A surface that mixes oily and polar groups asks two things of a binder: cover the hydrocarbon closely, and give any polar group it buries a partner to replace water. Our target, an Alba-like domain-containing DNA/RNA-binding protein from Dictyostelia, offers such a surface where a helix lies beside β-strands. The binder is a nanobody, and both chains are numbered sequentially, without antibody conventions. All structures and binding outcomes here are computed predictions, with no assay behind them.

The target sequence: MKMSNTNNNSADVTVINNTKKIKISSDVSKSLFYFSDLTARFLESEEFVDISGLGKAVSKVITTIDHLSSKNVVNVVKVHTGINSNVELVVRVSKGSGHSEYLKSMEERKSRNPTTNE

The starting nanobody: QVQLVESGGGLVQAGGSLRLSCAASGRDFSLPLVGWFRQAPGKERDIVAAIFWSGGSTYYADSVKGRFTISRDNAKNTVYLQMNSLKPEDTAVYYCNAIARDPSGTPFLASWGQGTQVTVSS

Predicted starting complex, target first:
């Protein structure tokens, strides 16, 4: 699985109008924790992050958002659903009140296990 | 597979309250995300509120935050939208929809229903 800012159909990252976009590919091998941490990191400098997916990737979008939202790491500011050849979900989030605490816990996890198994 | 039926709309004066219901039925499904949407004449259908499955995390559009509350009753497979302090600008057809999961775990979007009309008079 390629990291953010890839040149292929893994987790693509783009910036549109102060919004970083994380597109989860349908071949989803990364955990919700990978996308959660990535989202939290982008929100350090971006006003909004869009997390999106098609087909099977939609499940990972939902679990990522639910995890972050349940800890107040993000506020969900827009949700878009649709159908083309598959179900589509796009969720826009902004920084929530728990974001700083989440970043701290994320850095503590990295200090204990610097190599992640994403 | 999963059927969603909206109810509870009606005519209400500004400042009043309504509770909308979205009843889900079917077999072997889960609803990881359920949302309420509204569409006023000449406008696009916009999400109003959503509730996520596992933690009960909620989303509210800024225009309704503090006035509307989404909740679910898992025993009845029903999602509610409690609408308080209603304003004329809340007038719209209200729809529920969901991303459901089939028995294989594959997500799909439920079909839009007819919706329920909410009219708020001044």
């Amino acid at each position: 699985m390629k990291m953010s800012n890839t040149n292929n159909n893994s987790a693509d990252v783009t910036v549109i109008n102060n919004t970083k976009k994380i597109k989860i590919s349908s071949d989803v091998s990364k955990s919700l924790f990978y996308f959660s941490d990535l989202t939290a990191r982008f929100l350090e400098s971006e006003e909004f992050v869009d997390i999106s997916g098609l087909g099977k990737a939609v499940s990972k979008v939902i679990t990522t958002i639910d995890h972050l939202s349940s800890k107040n790491v993000v506020n969900v500011v827009k949700v878009h659903t649709g159908i083309n050849s598959n179900v589509e979900l796009v969720v826009r989030v902004s920084k929530g009140s728990g974001h700083s605490e989440y970043l701290k816990s994320m850095e503590e996890r990295k200090s204990r296990n610097p190599t992640t198994n994403e | 597979q999963v059927q969603l039926v909206e109810s509870g709309g009606g005519l209400v004066q500004a400042g009043g309250s309504l509770r909308l219901s979205c009843a889900a039925s079917g077999r072997d499904f889960s609803l990881p995300l359920v949302g309420w949407f509204r569409q006023a004449p000449g406008k696009e259908r916009d999400i109003v509120a959503a509730i996520f499955w596992s933690g009960g995390s909620t989303y509210y559009a800024d225009s309704v935050k503090g006035r509307f509350t989404i909740s679910r009753d898992n025993a009845k497979n029903t999602v509610y939208l409690q609408m308080n302090s209603l304003k004329p600008e809340d007038t719209a057809v209200y729809y529920c929809n969901a991303i459901a999961r089939d028995p294989s775990g594959t997500p799909f979007l439920a079909s839009w229903g007819q919706g329920t009309q909410v009219t708020v008079s001044s």

At the outset, the nanobody's CDR1 touches target I62 in the helix and L89 in a strand. CDR2 reaches target I65, D66, V76 and V77, while CDR3 spans from target V58 to I83. Mutations are always in the binder, and each mutant is compared with the parent sequence, meaning the best design so far.

We begin with P32L, in CDR1. Of the two, parent and mutant, the better predicted binder is the mutant. Both proline and leucine rest against target I62, but leucine reaches farther and may cover that hydrophobic side chain more fully. The gain comes even though binder S54 loses a hydrogen bond to target D66. L32 enters the parent sequence.

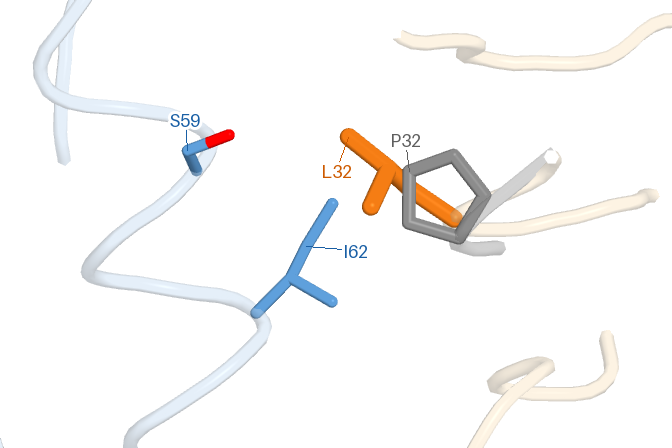
P32L near target S59 and I62, with the old side chain gray, the new one orange and target residues blue. Throughout, dashed lines are the polar contacts of just the one model drawn; a bond that most other predictions lack is treated as absent in the text.

If F52Y + I99Y is engineered into this binder, the target is predicted to find it a much looser partner. In the parent, F52 of CDR2 sits among target I62, I65, V76, V79 and V91, and I99 of CDR3 touches target V58. The mutant has no reliable placement. Burying a hydroxyl at 52 or fitting a ring at 99 could each be costly, and we cannot separate them.

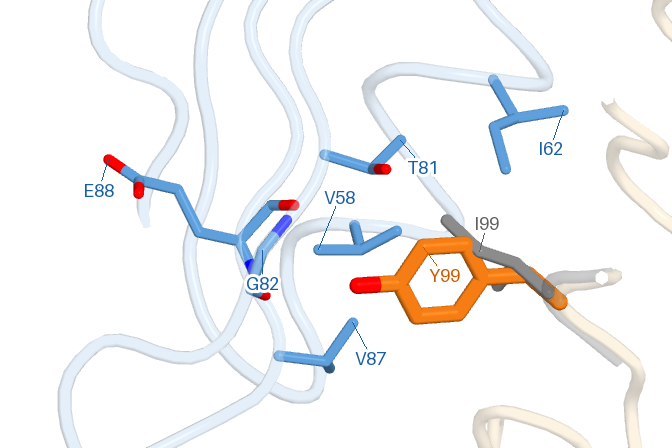
I99Y laid onto the parent's pose, with target V58, I62, T81, G82, V87 and E88.

When R101S + P107T is applied in CDR3, contact with the target should weaken sharply. Binder R101 only grazes target S59, whereas P107 nestles against target G55, K56, V58 and S59. No convincing binding arrangement emerges for the mutant. Losing proline's rigid ring is a plausible cause, though the arginine may matter too.

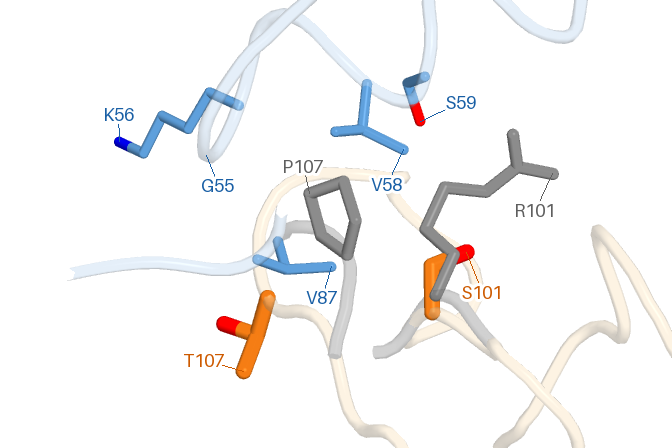
R101S + P107T superimposed on the parent's pose, with target G55, K56, V58, S59 and V87.

Predicted binding after L32V is reduced. Valine still meets target I62, and binder R101 even gains a hydrogen bond to target S59. Valine is one carbon shorter than leucine and branches nearer the backbone, so it probably covers I62 less well.

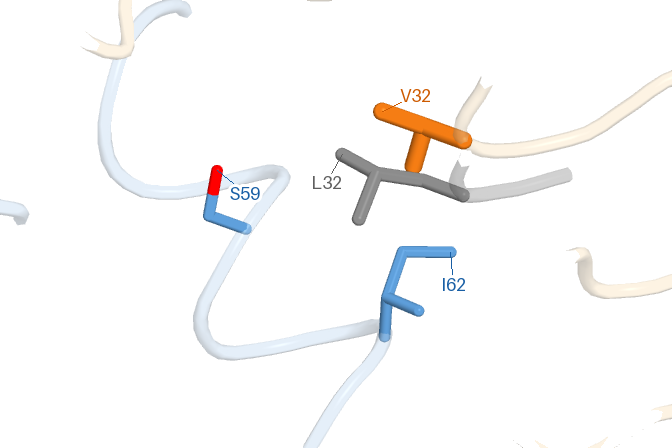
L32V beside target S59 and I62.

P107N + L109S, compared with the parent sequence, is predicted to reduce affinity greatly. Binder P107 lies against the start of the target helix, and L109 against target G82 and I83. With both made polar, the complex cannot be modelled with confidence. CDR3 presumably loses nonpolar contact, shape or both, in unknown shares.

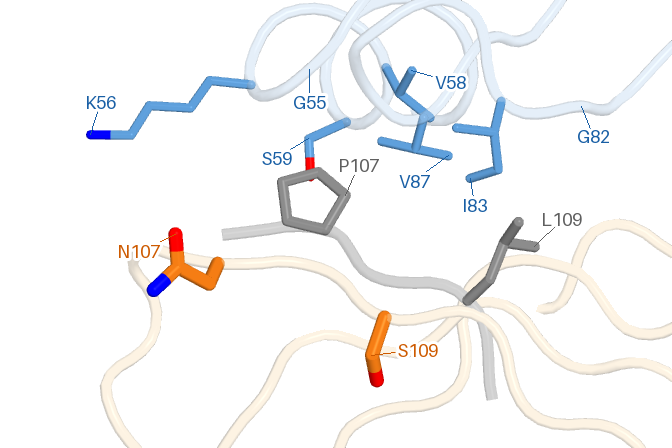
P107N + L109S laid onto the parent's pose, with target G55, K56, V58, S59, G82, I83 and V87.

Between the parent and the CDR2 mutant S57N + T58A, the prediction favors neither. Binder S57 hydrogen-bonds to target S69, while asparagine simply rests against it. Binder T58 only brushes target V76, and alanine makes no lasting contact. Binder F52 also slips off target I62. These contacts appear dispensable here, unless the two mutations offset each other. The parent stays.

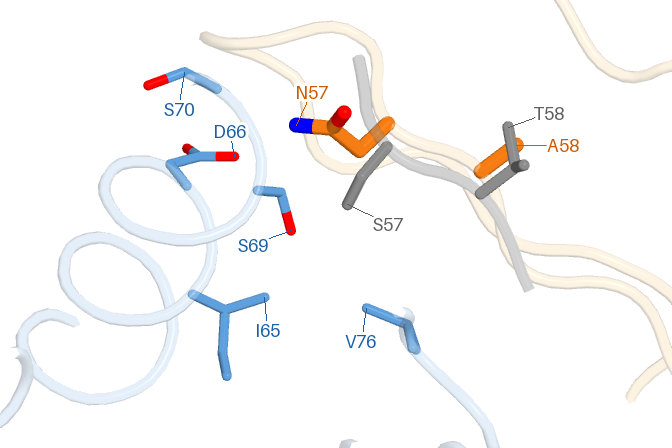
S57N + T58A with target I65, D66, S69, S70 and V76.

With S57D built in, the target is expected to find the nanobody a far looser partner. The binder adopts a different pose, in which residue 57 has left target S69 and just grazes target I83. Since the asparagine mutant also lacks the hydrogen bond, charge is the likelier explanation: aspartate may be repelled by target D66, a helical turn from S69.

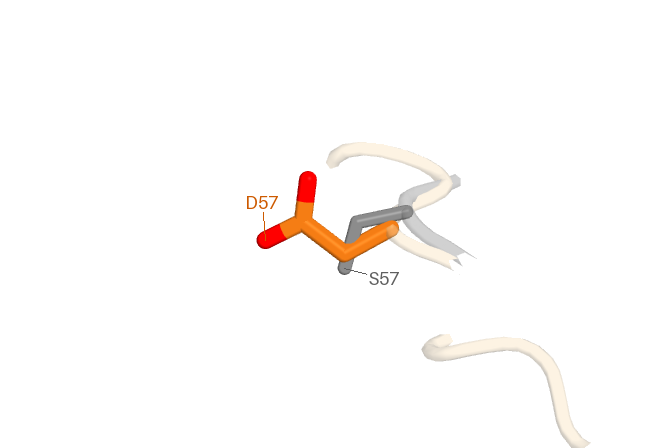
S57D with the parent binder laid onto the new pose, where no target residue is near enough to draw.

When F52L is applied, the modelled interaction weakens severely. The phenylalanine ring bridges target I62 and I65 in the helix and V76, V79 and V91 in the strands, and with leucine no dependable pose is found. Being hydrophobic is evidently not enough. The broad, flat ring probably fills a space that leucine cannot.

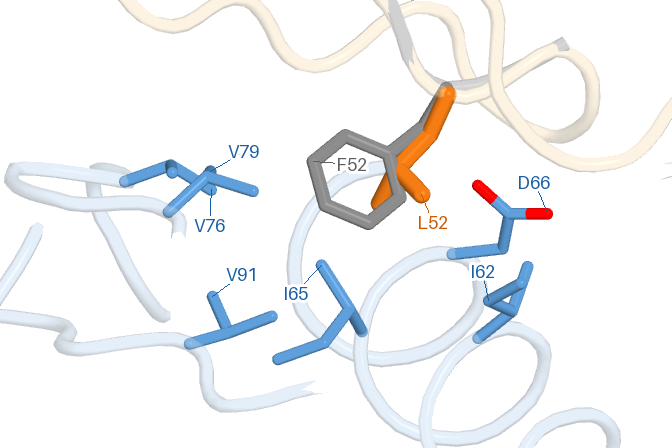
F52L superimposed on the parent's pose, with target I62, I65, D66, V76, V79 and V91.

After F108Y + L109P in CDR3, predicted binding is improved. Neither aromatic residue at 108 touches the target consistently. Proline at 109 keeps leucine's contact with target I83 and gives up the one with G82. The contacts do not explain the gain, although proline might hold the loop in a favorable shape. Neither mutation can be credited alone, and both join the parent sequence.

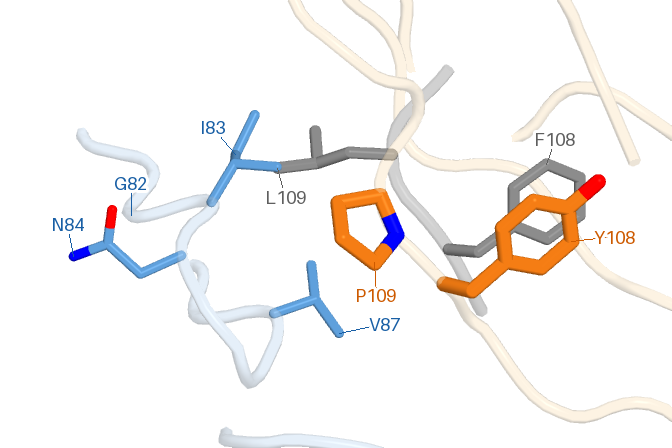
F108Y + L109P with target G82, I83, N84 and V87.

R101Y, set against this new parent, is predicted to lower affinity. Arginine and tyrosine both make only glancing contact with target S59, so the contacts offer no explanation. Arginine's charge or flexibility may contribute something.

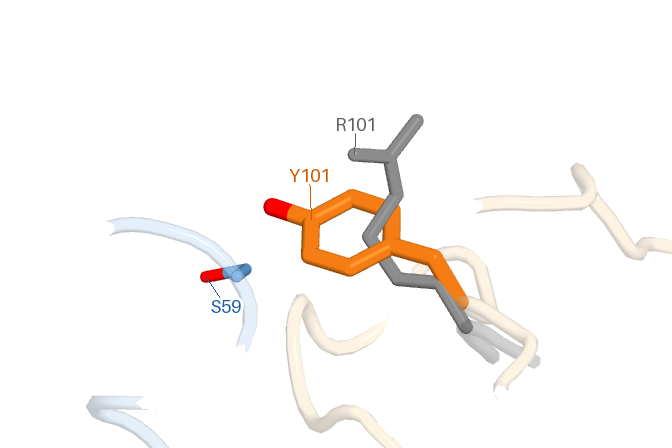
R101Y beside target S59.

Of the parent and L32A + S57N, the better predicted binder is the parent, by a wide margin. Alanine hardly reaches target I62, and asparagine again touches target S69 without the hydrogen bond. Binder F52 loses target I62 and V79, and binder P107 loses target G55. New contacts, from binder R101 to target S59 and binder W112 to target I83, do not compensate. The earlier tolerance of S57N and the cost of valine at 32 point toward L32A, though it is not tested alone.

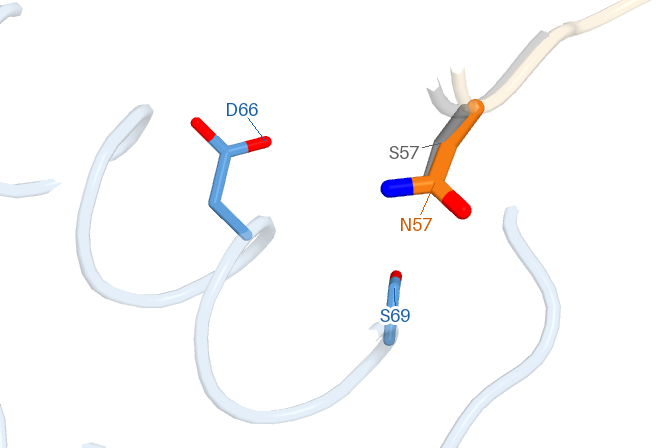
S57N near target D66 and S69.

If L32N + R101Y is introduced, the target should find the binder a much looser partner. The parent's leucine covers target I62 and its arginine skims target S59, but the mutant yields no trustworthy pose. R101Y alone carries a smaller penalty, which suggests that a polar amide facing I62 adds to the loss.

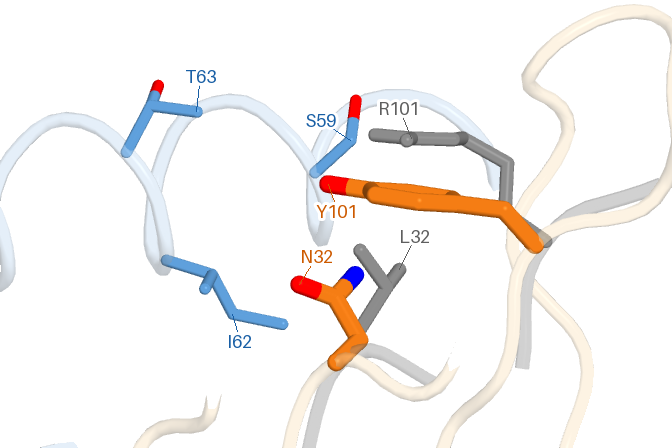
L32N + R101Y with target S59, I62 and T63.

When G55S is applied in CDR2, binding is expected to strengthen. The parent's glycine makes only slight contact with target D66. Serine sits against it and hydrogen-bonds through both backbone and side chain, and such donors suit a carboxylate, which probably explains the gain. Binder S54 also settles against D66 and binder I99 reaches target I62, while binder P107 loses target G55. S55 joins the parent sequence.

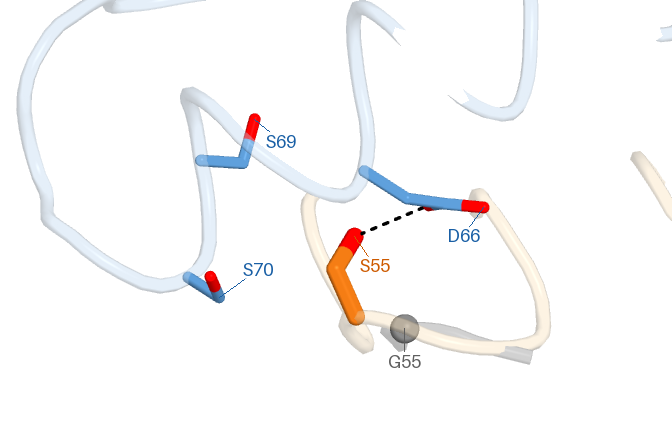
Binder G55S with target D66, S69 and S70.

Predicted binding after S54A is essentially unchanged. Serine and alanine both lie against target D66. The hydroxyl at 54 seems unnecessary, perhaps because binder S55 already supplies the hydrogen bonds. The parent keeps S54.

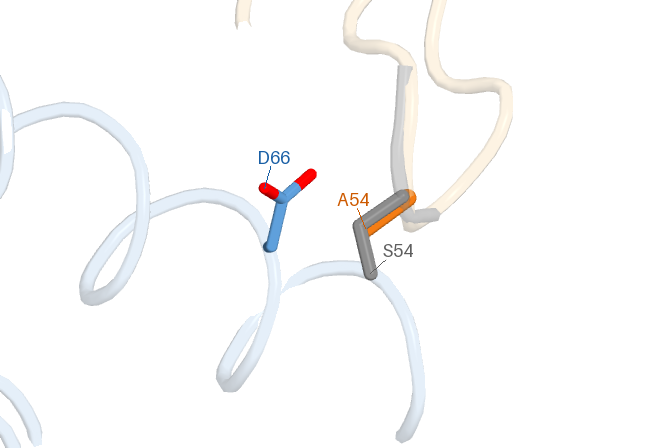
S54A beside target D66.

S57H, compared with the parent sequence, is predicted to reduce affinity greatly. Histidine touches target S69 without serine's hydrogen bond, and binder L32 picks up a contact with target S59. Asparagine gives up the same bond at little apparent cost, so the ring's bulk may be the problem, nudging the binder out of its best fit.

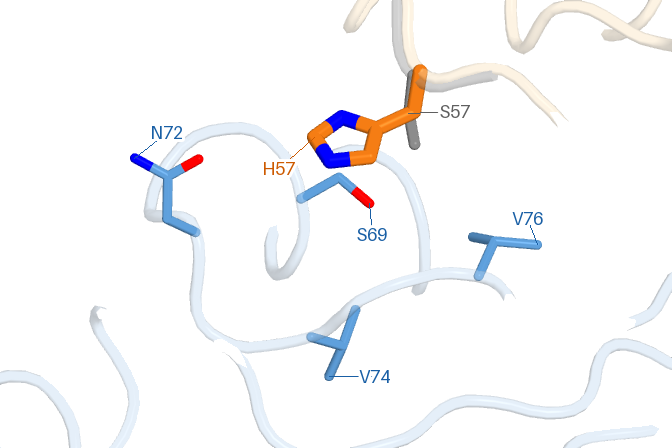
S57H with target S69, N72, V74 and V76.

Between the parent and L33I in CDR1, the parent is by far the better predicted binder. Leucine meets target L89 on a strand, whereas isoleucine meets target I62 on the helix. Binder F37 loses target T81, binder N97 loses target I83, and binder S57 loses its hydrogen bond to target S69. The two side chains are isomers, so shape is the likely cause: moving one branch seems to unsettle much of the interface.

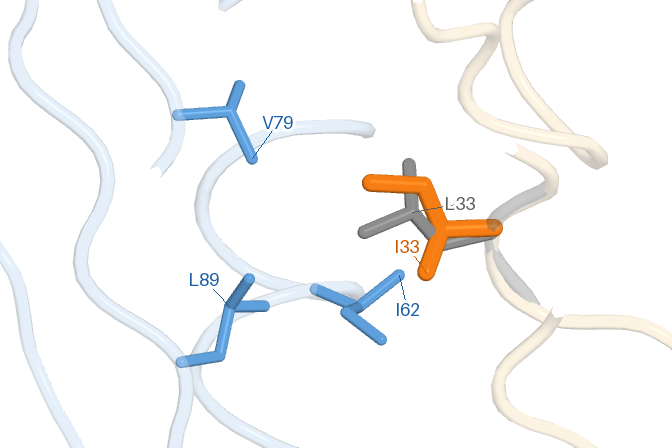
L33I with target I62, V79 and L89.

The best design carries P32L + G55S + F108Y + L109P. It is predicted to bind far better than the starting nanobody, and its interface is modelled with confidence.

The final sequence: QVQLVESGGGLVQAGGSLRLSCAASGRDFSLLLVGWFRQAPGKERDIVAAIFWSSGSTYYADSVKGRFTISRDNAKNTVYLQMNSLKPEDTAVYYCNAIARDPSGTPYPASWGQGTQVTVSS

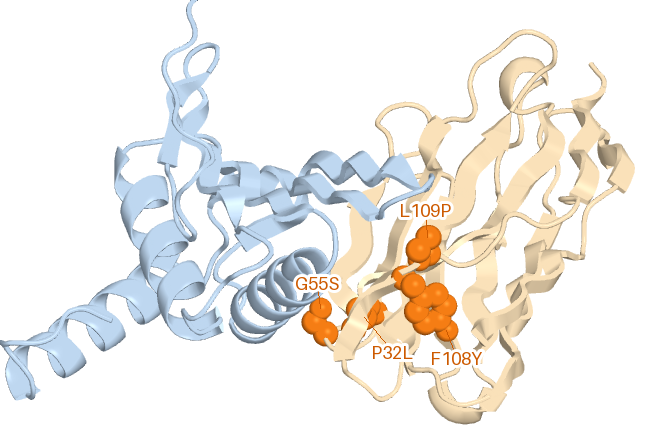
The final complex, with the target pale blue, the binder pale orange and side chains that differ from the start as orange spheres.

What does this target want? The predictions favor closely fitted hydrophobic side chains across its helix and strands: leucine at binder 32 against target I62, leucine at 33 against target L89, and phenylalanine at 52 between helix and sheet. Binder F37, I47 and Y59 also cover the strands, though they are never varied. In CDR3, the favored design keeps I99 against target V58, I62 and V87, P107 against target K56 and S59, and R101. It pairs Y108 with P109, which lies on target I83 and V87. Of these CDR3 positions, only 101 is tested alone.

At the polar edge, the predictions favor serine at binder 55 to hydrogen-bond with target D66, and a small, uncharged residue at 57 beside target S69. Position 54 accepts serine or alanine. They disfavor shorter or polar residues at 32, isoleucine at 33, leucine at 52, aspartate or histidine at 57, and tyrosine at 101. The paired tyrosines at 52 and 99 also fare poorly, as do both pairs that replace P107 with a polar residue.